# A nanobody against the helical face of an acyl carrier protein

The nanobody covers a mostly helical surface of the acyl carrier protein from Azorhizobium, lying along the N-terminal helix and reaching the ends of neighboring helices.

Target sequence: MPIREGILQATDRVAEQLIRDILATHGKLSVQPATLKATDDLYQVGLSSLATVNVMLEIENRAGVVIPDEALTRATFQTITSLTALLQHLGDQGGA

Starting nanobody: QVQLQESGGGLVQAGGSLRLSCVASGRSISGNLAVWFRQAPGKERKFVAAIYRSTTAYAESVKGRFTISRDNAKNTVHLQMNSLKPEDTAVYYCHSSTFSPREQYWGKGTQVTVSS

Structure prediction before any mutation:
């Protein structure tokens, strides 16, 4: 149990760090992403529709995933938590 | 099938440095998550550092002192350990997996002992 928990924790930490890095460079937020709680509403700190497209493209590029159209919802981009969960879900579906 | 072999452990005085290497054979791990764990005597294995592509993450206890890196041409992952403390004494294990950990591989570990 503890070793499996440690592997999942490592995956979570890397995915969250990747999301924070992308938001810092492409999110155009009014605050530094490093200061955000993972549950903070990104739209309330300046995530625009245009920035969301750029964030989506960079996620696909850096993580080597393809985000399906049905996942491109407002809720998906609302928080660091929801974006991190998206990456973990896409990794579970296998890569292309 | 992937096999992982750690090297670079040993005995070092507090404040010293060591560089661990984890060489993968069989298949490339360049697209995999690579993780260093450590296990002190009588304790559970704990996360130390991870790298996925160019993204890294660290345990708070090692941040600023340890650096994880990878050399994809040599199919190798490194852990540079600086400013070592006695509490860093442990067996260090290399782990590699797909990002969703369906395939997982472990090395046999390398002992790091930091004396005061």

All structures and outcomes here are computed predictions, not measurements. Numbering runs sequentially along each chain rather than by antibody convention.

In the starting model, the binder's framework residues Phe37, Phe47 and Trp106 cover the target helix from Ile3 to Arg13, and all three CDR loops add contacts. Each candidate is made from the running best, initially this design.

## CDR2 and CDR3 along the N-terminal helix

The first candidate combines A57V and P101A. The binder's Ala57, in CDR2, rests against target Arg13 and Val14, and its Pro101, in CDR3, against Ile7. Predicted binding stays about level, and the starting design is kept. Valine extends to target Gln17, but Ala101 leaves the surface and binder Thr55 loses Val14, so gains and losses may cancel.

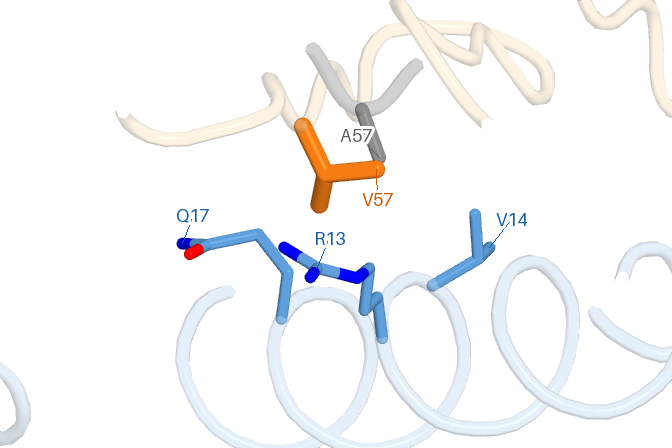
A57V is shown with the old side chain in gray, the new one in orange, and target Arg13, Val14 and Gln17 in blue. Dashes in these pictures mark polar contacts in a single prediction; some don't hold up in repeat predictions, and the text doesn't count them.

T55V changes a CDR2 threonine lying on target Val14, Gln17 and Leu18, while S97T changes a CDR3 serine with no lasting contact. Binding-wise, the variant is predicted to be severely impaired. It cannot be placed reliably on the target. Valine is about threonine's size, so the missing hydroxyl is a suspect, although S97T could equally be responsible.

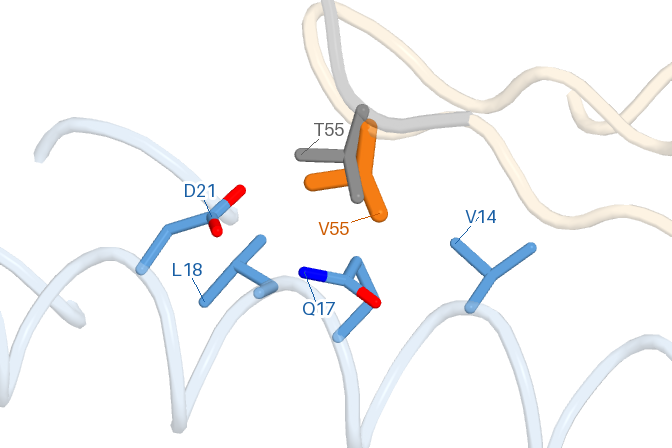
T55V is overlaid on the earlier pose beside target Val14, Gln17, Leu18 and Asp21.

Next come Y58H and H95R. The binder's Tyr58 hydrogen-bonds through its backbone to target Arg13, and its His95 covers Ile7. Per the model, the pair greatly impairs recognition of the target. No dependable pose emerges, but arginine's charge would plausibly sit poorly against an isoleucine.

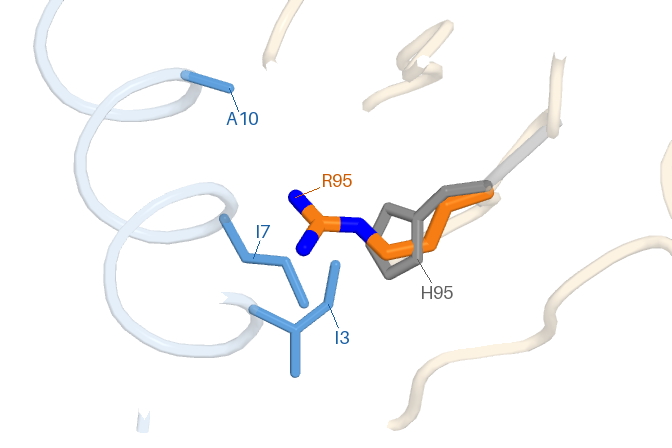
H95R is overlaid on the earlier pose near target Ile3, Ile7 and Ala10.

L33M replaces a CDR1 leucine touching target Thr11 and Val14, and Q104R a CDR3 glutamine that grazes Ile7. Relative to the running best, they make the computed interaction far weaker. With the binding geometry uncertain, contacts cannot tell us whether the flexible methionine or the added charge is to blame.

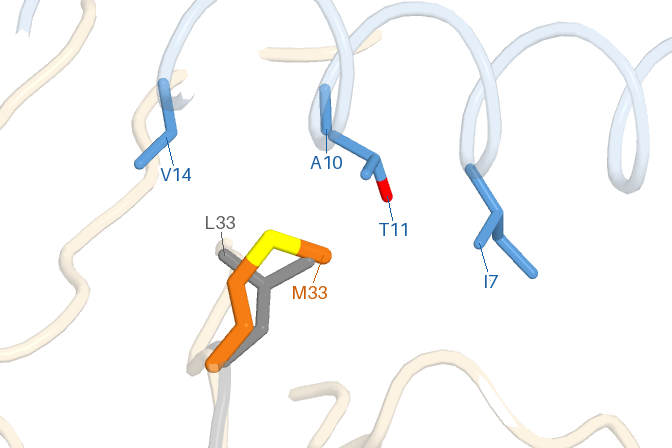
L33M is superimposed on the earlier pose with target Ile7, Ala10, Thr11 and Val14.

Y52R and F99Y alter two binder aromatics. Tyr52, in CDR2, touches target Val14 and hydrogen-bonds to the Ala63 backbone; Phe99, in CDR3, lies on target Thr11, Ala15 and Leu87. The predicted effect on binding is a large reduction. The pose is unresolved, though both mutations add polarity against largely nonpolar surface, which may be costly.

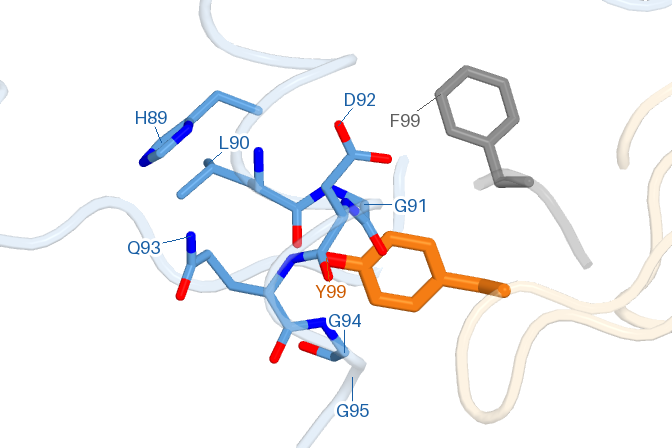
F99Y is laid onto the earlier pose beside target residues His89 to Gly95.

T55S removes a methyl group from the threonine on target Val14, Gln17 and Leu18, while Y58Q replaces the tyrosine whose backbone binds Arg13. The prediction for this pairing is unfavorable. No trustworthy pose results, so lost packing at position 55 is only a possible cause.

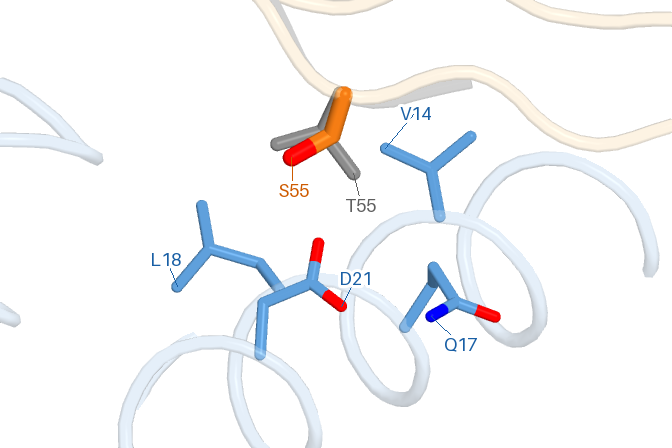
T55S is overlaid on the earlier pose with target Val14, Gln17, Leu18 and Asp21.

## Where the helices meet

T56L changes a CDR2 residue that skims target Gln17. It comes with S100R, at a CDR3 serine that touches target Gly91 and hydrogen-bonds to Asp92. Predicted binding drops sharply. Arginine beside aspartate might suggest a salt bridge, but the model finds no settled arrangement to support one.

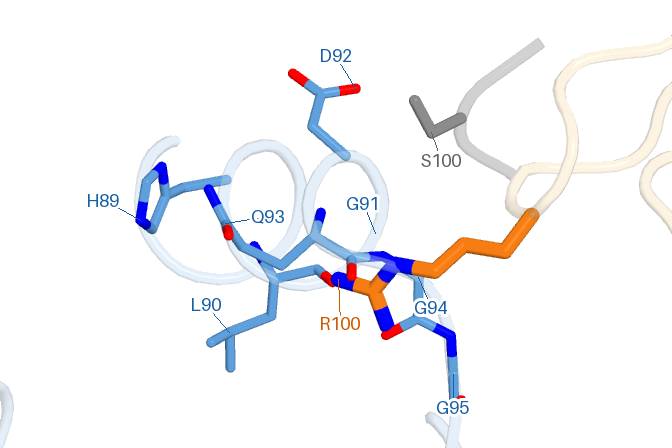
S100R is superimposed on the earlier pose beside target residues His89 to Gly95.

Y52W enlarges the ring between target Val14 and Ala63, while F99N removes the ring on Thr11, Ala15 and Leu87. In modelled binding the variant is improved, and both mutations pass into the running best. Trp52 rests on target Ala63, and Asn99 hydrogen-bonds to the Gly91 backbone. Meanwhile binder Leu33 loosens from Val14, and binder Ser100 loses its hold on Asp92. These contacts do not readily explain the gain, and neither mutation can be credited alone.

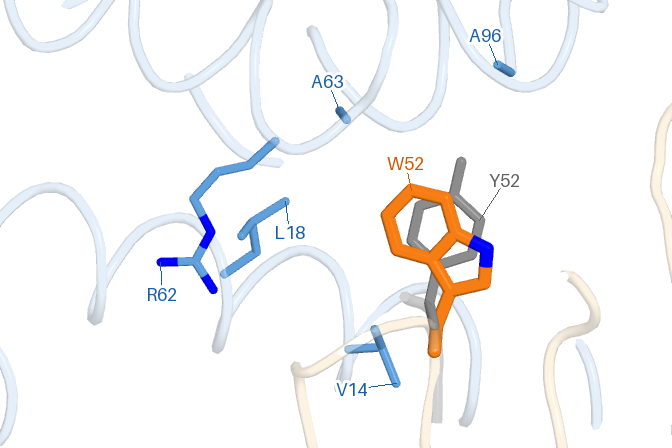
Y52W is shown with target Val14, Leu18, Arg62, Ala63 and Ala96.

On this background, L33D replaces the leucine now just brushing target Thr11 and Val14, and A57F the alanine against Arg13 and Val14. Per the model, recognition suffers badly. There is no reliable pose to inspect, but a carboxylate near valine could be hard to bury, and a phenyl ring may not fit where a methyl did.

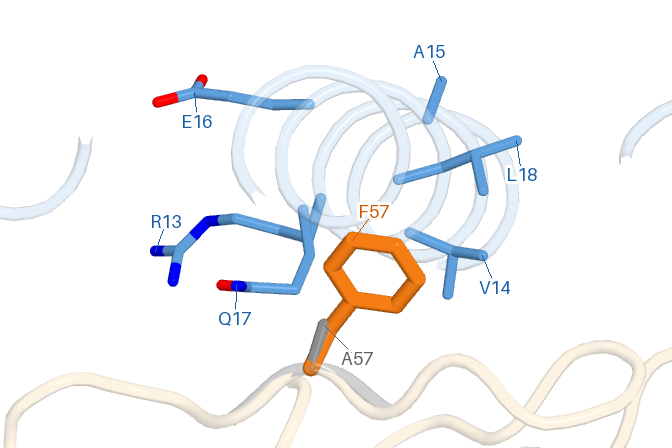
A57F is laid onto the earlier pose along target residues Arg13 to Leu18.

S54N and T55Q lengthen adjacent CDR2 side chains. Ser54 grazes target Arg62, while Thr55 now hydrogen-bonds to that arginine as well as touching Val14, Gln17 and Leu18. The predicted interaction is far weaker than in the running best. Placement is uncertain, but glutamine may be too long for the threonine's niche.

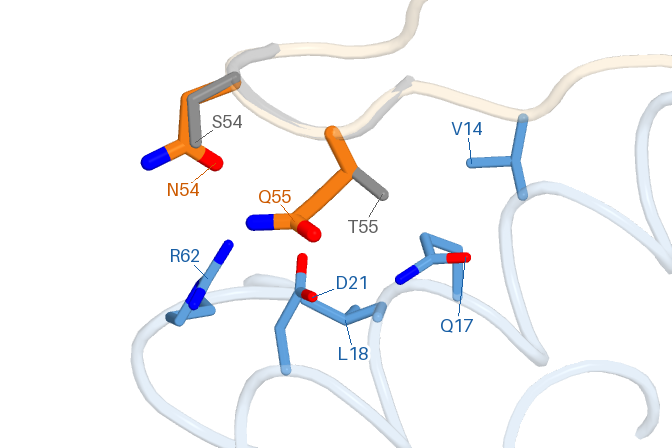
T55Q and S54N are overlaid on the earlier pose near target Val14, Gln17, Leu18, Asp21 and Arg62.

I29L changes a CDR1 residue without steady target contact, and W52F shrinks the ring on target Ala63. The effect on computed binding is a reduction. Leu29 remains off the interface, while Phe52 touches target Val14 instead of Ala63. The smaller ring probably reaches the neighboring helix less well, though an indirect effect of I29L is possible.

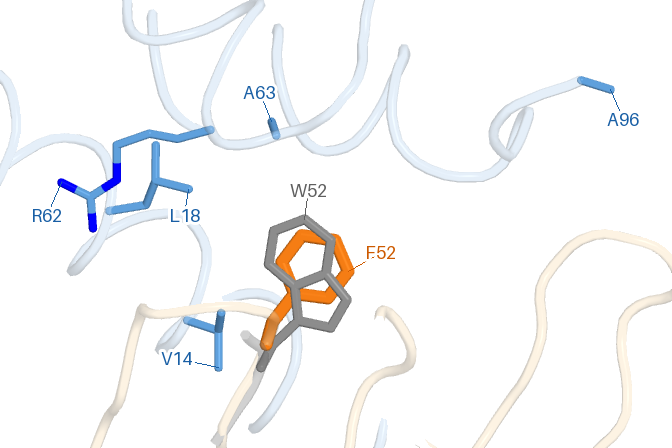
W52F is shown among target Val14, Leu18, Arg62, Ala63 and Ala96.

T55S returns, paired with A59P. The binder's Thr55 links target Val14, Gln17 and Leu18 with Arg62, and its Ala59 only brushes Arg13. The prediction is unfavorable. Ser55 keeps Val14 and Leu18 and hydrogen-bonds to their backbone, but gives up Gln17 and Arg62. Elsewhere, binder Ala50 and Trp52 gain packing while Trp106 loses target Ile7. Threonine may fill the site better, or proline may shift how the binder sits.

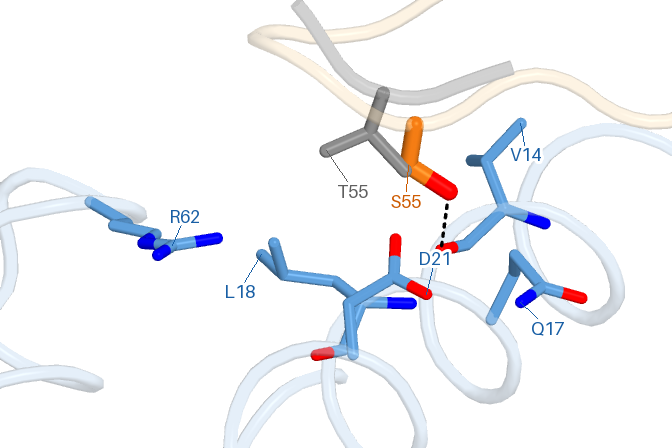
T55S is shown with target Val14, Gln17, Leu18, Asp21 and Arg62.

## The CDR1 and CDR3 side

R102E reverses a CDR3 charge that has no steady target partner, and Q104Y replaces the glutamine grazing target Ile7. Predicted binding stays roughly level, so neither is carried forward. Tyr104 now lies against Ile7 and Glu102 stays free. Extra cover may add little at an isoleucine the binder already surrounds.

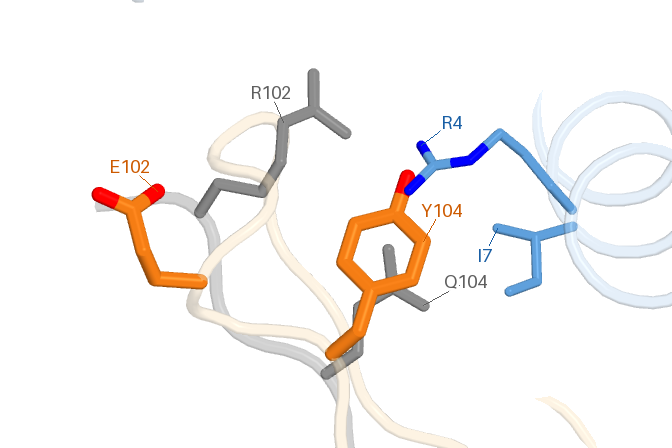
Q104Y and R102E are shown with target Arg4 and Ile7.

L33I changes the branching of the leucine that skims target Thr11 and Val14. N99F restores the original phenylalanine in place of the asparagine bonded to the target's Gly91 backbone. Binding-wise, the variant is predicted to be improved, and it becomes the running best.

Ile33 settles onto Thr11 and Val14. Phe99 spans target Thr11, Val14 and Ala15 on one helix and Gln88, Gly91 and Asp92 on another, with a backbone hydrogen bond to Asp92. Binder Trp52 gains Val14 and Gly91, and binder Arg53 moves its hydrogen bond from the backbone of target Arg62 to that of Ala63. The likely benefit is a hydrophobic cluster closing around Val14, though the two mutations' contributions cannot be separated.

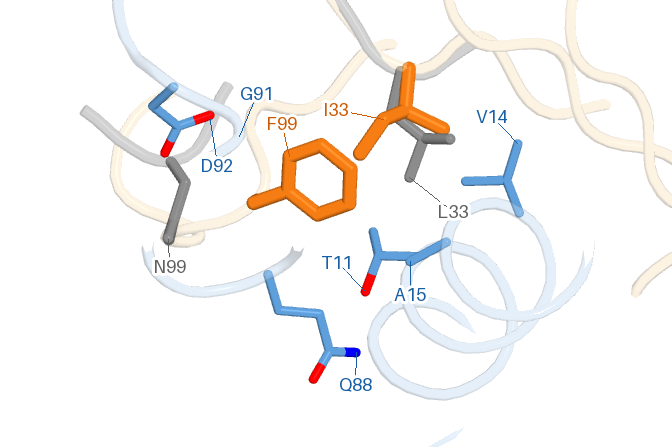
N99F and L33I are shown with target Thr11, Val14, Ala15, Gln88, Gly91 and Asp92, the old binder laid onto the new pose.

N32W enlarges a CDR1 residue with no lasting contact, and S100N replaces a serine whose backbone now bonds to target Asp92. Per the model, the pair impairs recognition. Asn100 keeps that bond and adds packing, while Trp32 finds no partner. Binder Pro101 regains target Ile7, but Ile33, Trp52 and Tyr58 lose contacts with target Val14, Gly91 and Arg13 respectively, suggesting a disturbed central fit.

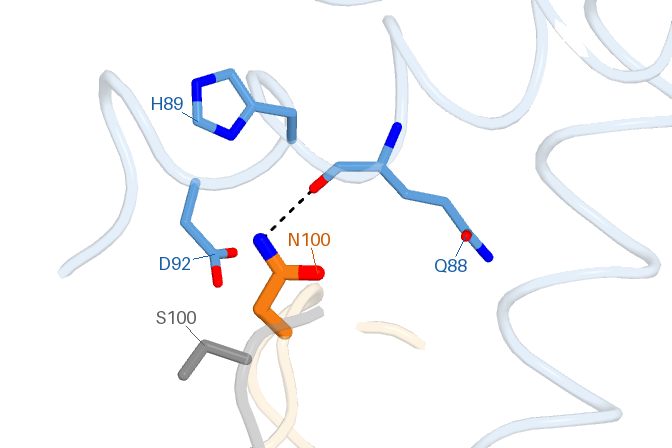
S100N is shown beside target Gln88, His89 and Asp92.

N32W is then paired with S28N, both at CDR1 positions lacking steady target contact. Relative to the running best, the modelled interaction is weaker. The new residues merely brush target Ala96. Binder Ser100 and Pro101 gain contacts, but Phe99 loses its packing on target Asp92 and Tyr58 again loses its bond to target Arg13. The shared tryptophan is the likelier culprit, although it is not tested alone.

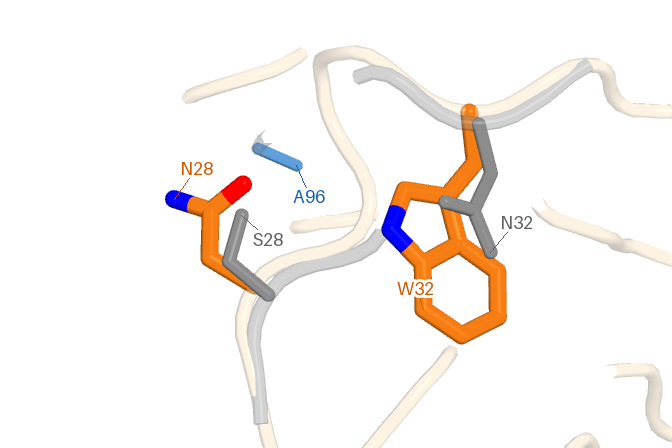
S28N and N32W are shown with target Ala96.

## CDR2 between target Arg13 and Ala63

W52H replaces the indole that now touches target Val14, Leu18, Ala63, Leu87 and Gly91, and P101A a proline currently off the interface. The predicted effect on binding is a large reduction. His52 retains only Ala63, and Ala101 grazes target Ile7 and Leu8. Binder Arg53 loses Ala63 and Thr55 loses Val14, while binder Ser100 and Arg102 gain a hydrogen bond and a salt bridge to target Asp92. Since P101A was tolerated in an earlier pairing, losing the broad nonpolar ring probably does most of the harm.

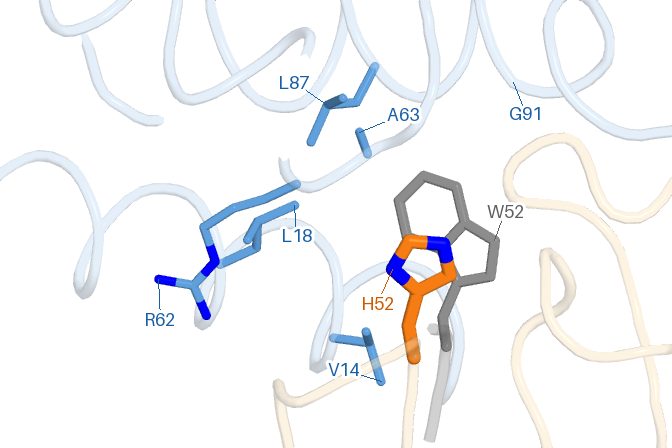
W52H is shown among target Val14, Leu18, Arg62, Ala63, Leu87 and Gly91.

R53K exchanges the arginine that touches target Ala63 and bonds to its backbone, and Q104E adds a charge at the fringe of Ile7. The model shows essentially no effect, and the running best stands. Lys53 keeps the packing without the hydrogen bond, which therefore looks dispensable, and Glu104 remains marginal. Binder Glu44 shifts from target Met1 to Pro2.

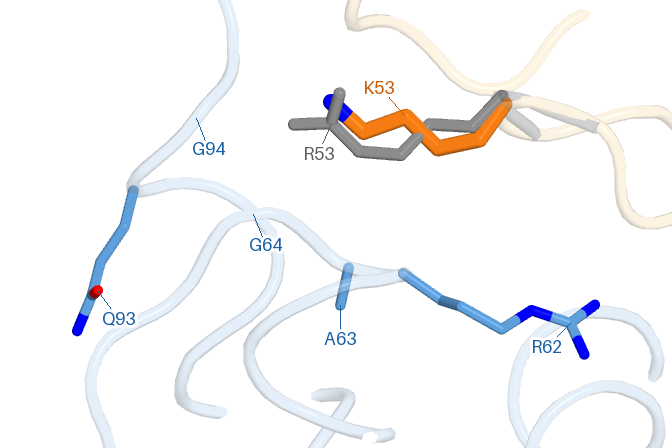
R53K is shown with target Arg62, Ala63, Gly64, Gln93 and Gly94.

T56Q lengthens the residue skimming target Gln17, and A57Y replaces the alanine against Arg13. Expected binding drops steeply. No convincing pose is found. As with A57F, crowding against the helix is plausible, given that the smaller valine was accommodated here.

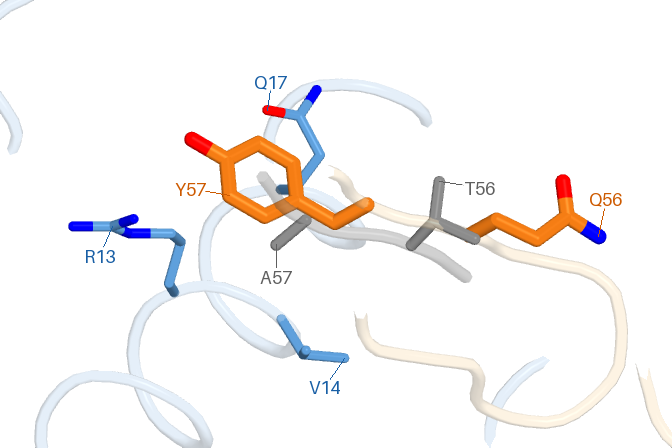
A57Y and T56Q are overlaid on the earlier pose beside target Arg13, Val14 and Gln17.

## The interface as a whole

The best design overall is the candidate made with L33I and N99F. Because position 99 has reverted, it differs from the start only by L33I and Y52W. Its predicted binding is far better than the starting design's, with moderate confidence in the modelled interface.

Final nanobody: QVQLQESGGGLVQAGGSLRLSCVASGRSISGNIAVWFRQAPGKERKFVAAIWRSTTAYAESVKGRFTISRDNAKNTVHLQMNSLKPEDTAVYYCHSSTFSPREQYWGKGTQVTVSS

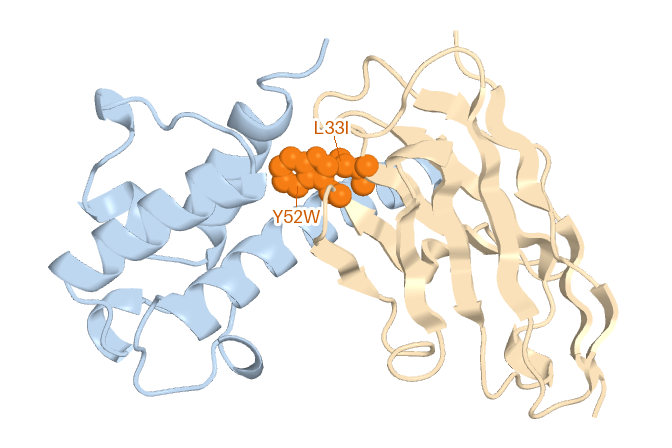
The final complex has the target in pale blue and the binder in pale orange, with the L33I and Y52W side chains as orange spheres.

The predictions favor a binder that covers the target's N-terminal helix with nonpolar side chains and bridges to the helices beside it. Around target Val14, the preferred combination is a branched isoleucine at binder position 33, a broad tryptophan at 52 and phenylalanine at 99, although asparagine is workable at 99 alongside Trp52. Threonine suits position 55, against target Val14, Gln17 and Leu18, and position 57 appears to need something small beside Arg13. Toward the target's N-terminus, binder Val35, Phe37, Phe47, His95 and Trp106 cover Ile3, Ile7 and Ala10, though most of these are never varied.

Binder positions 53, 102 and 104 accept some changes without predicted benefit. Since the mutations come in pairs, the cautions are inferences: avoid smaller rings or arginine at 52, aromatics at 57, tryptophan at 32, replacement of Thr55, and new charges at 33, 95 or 100. In these models, extra polar bonds at the rim do not make up for lost packing around target Val14.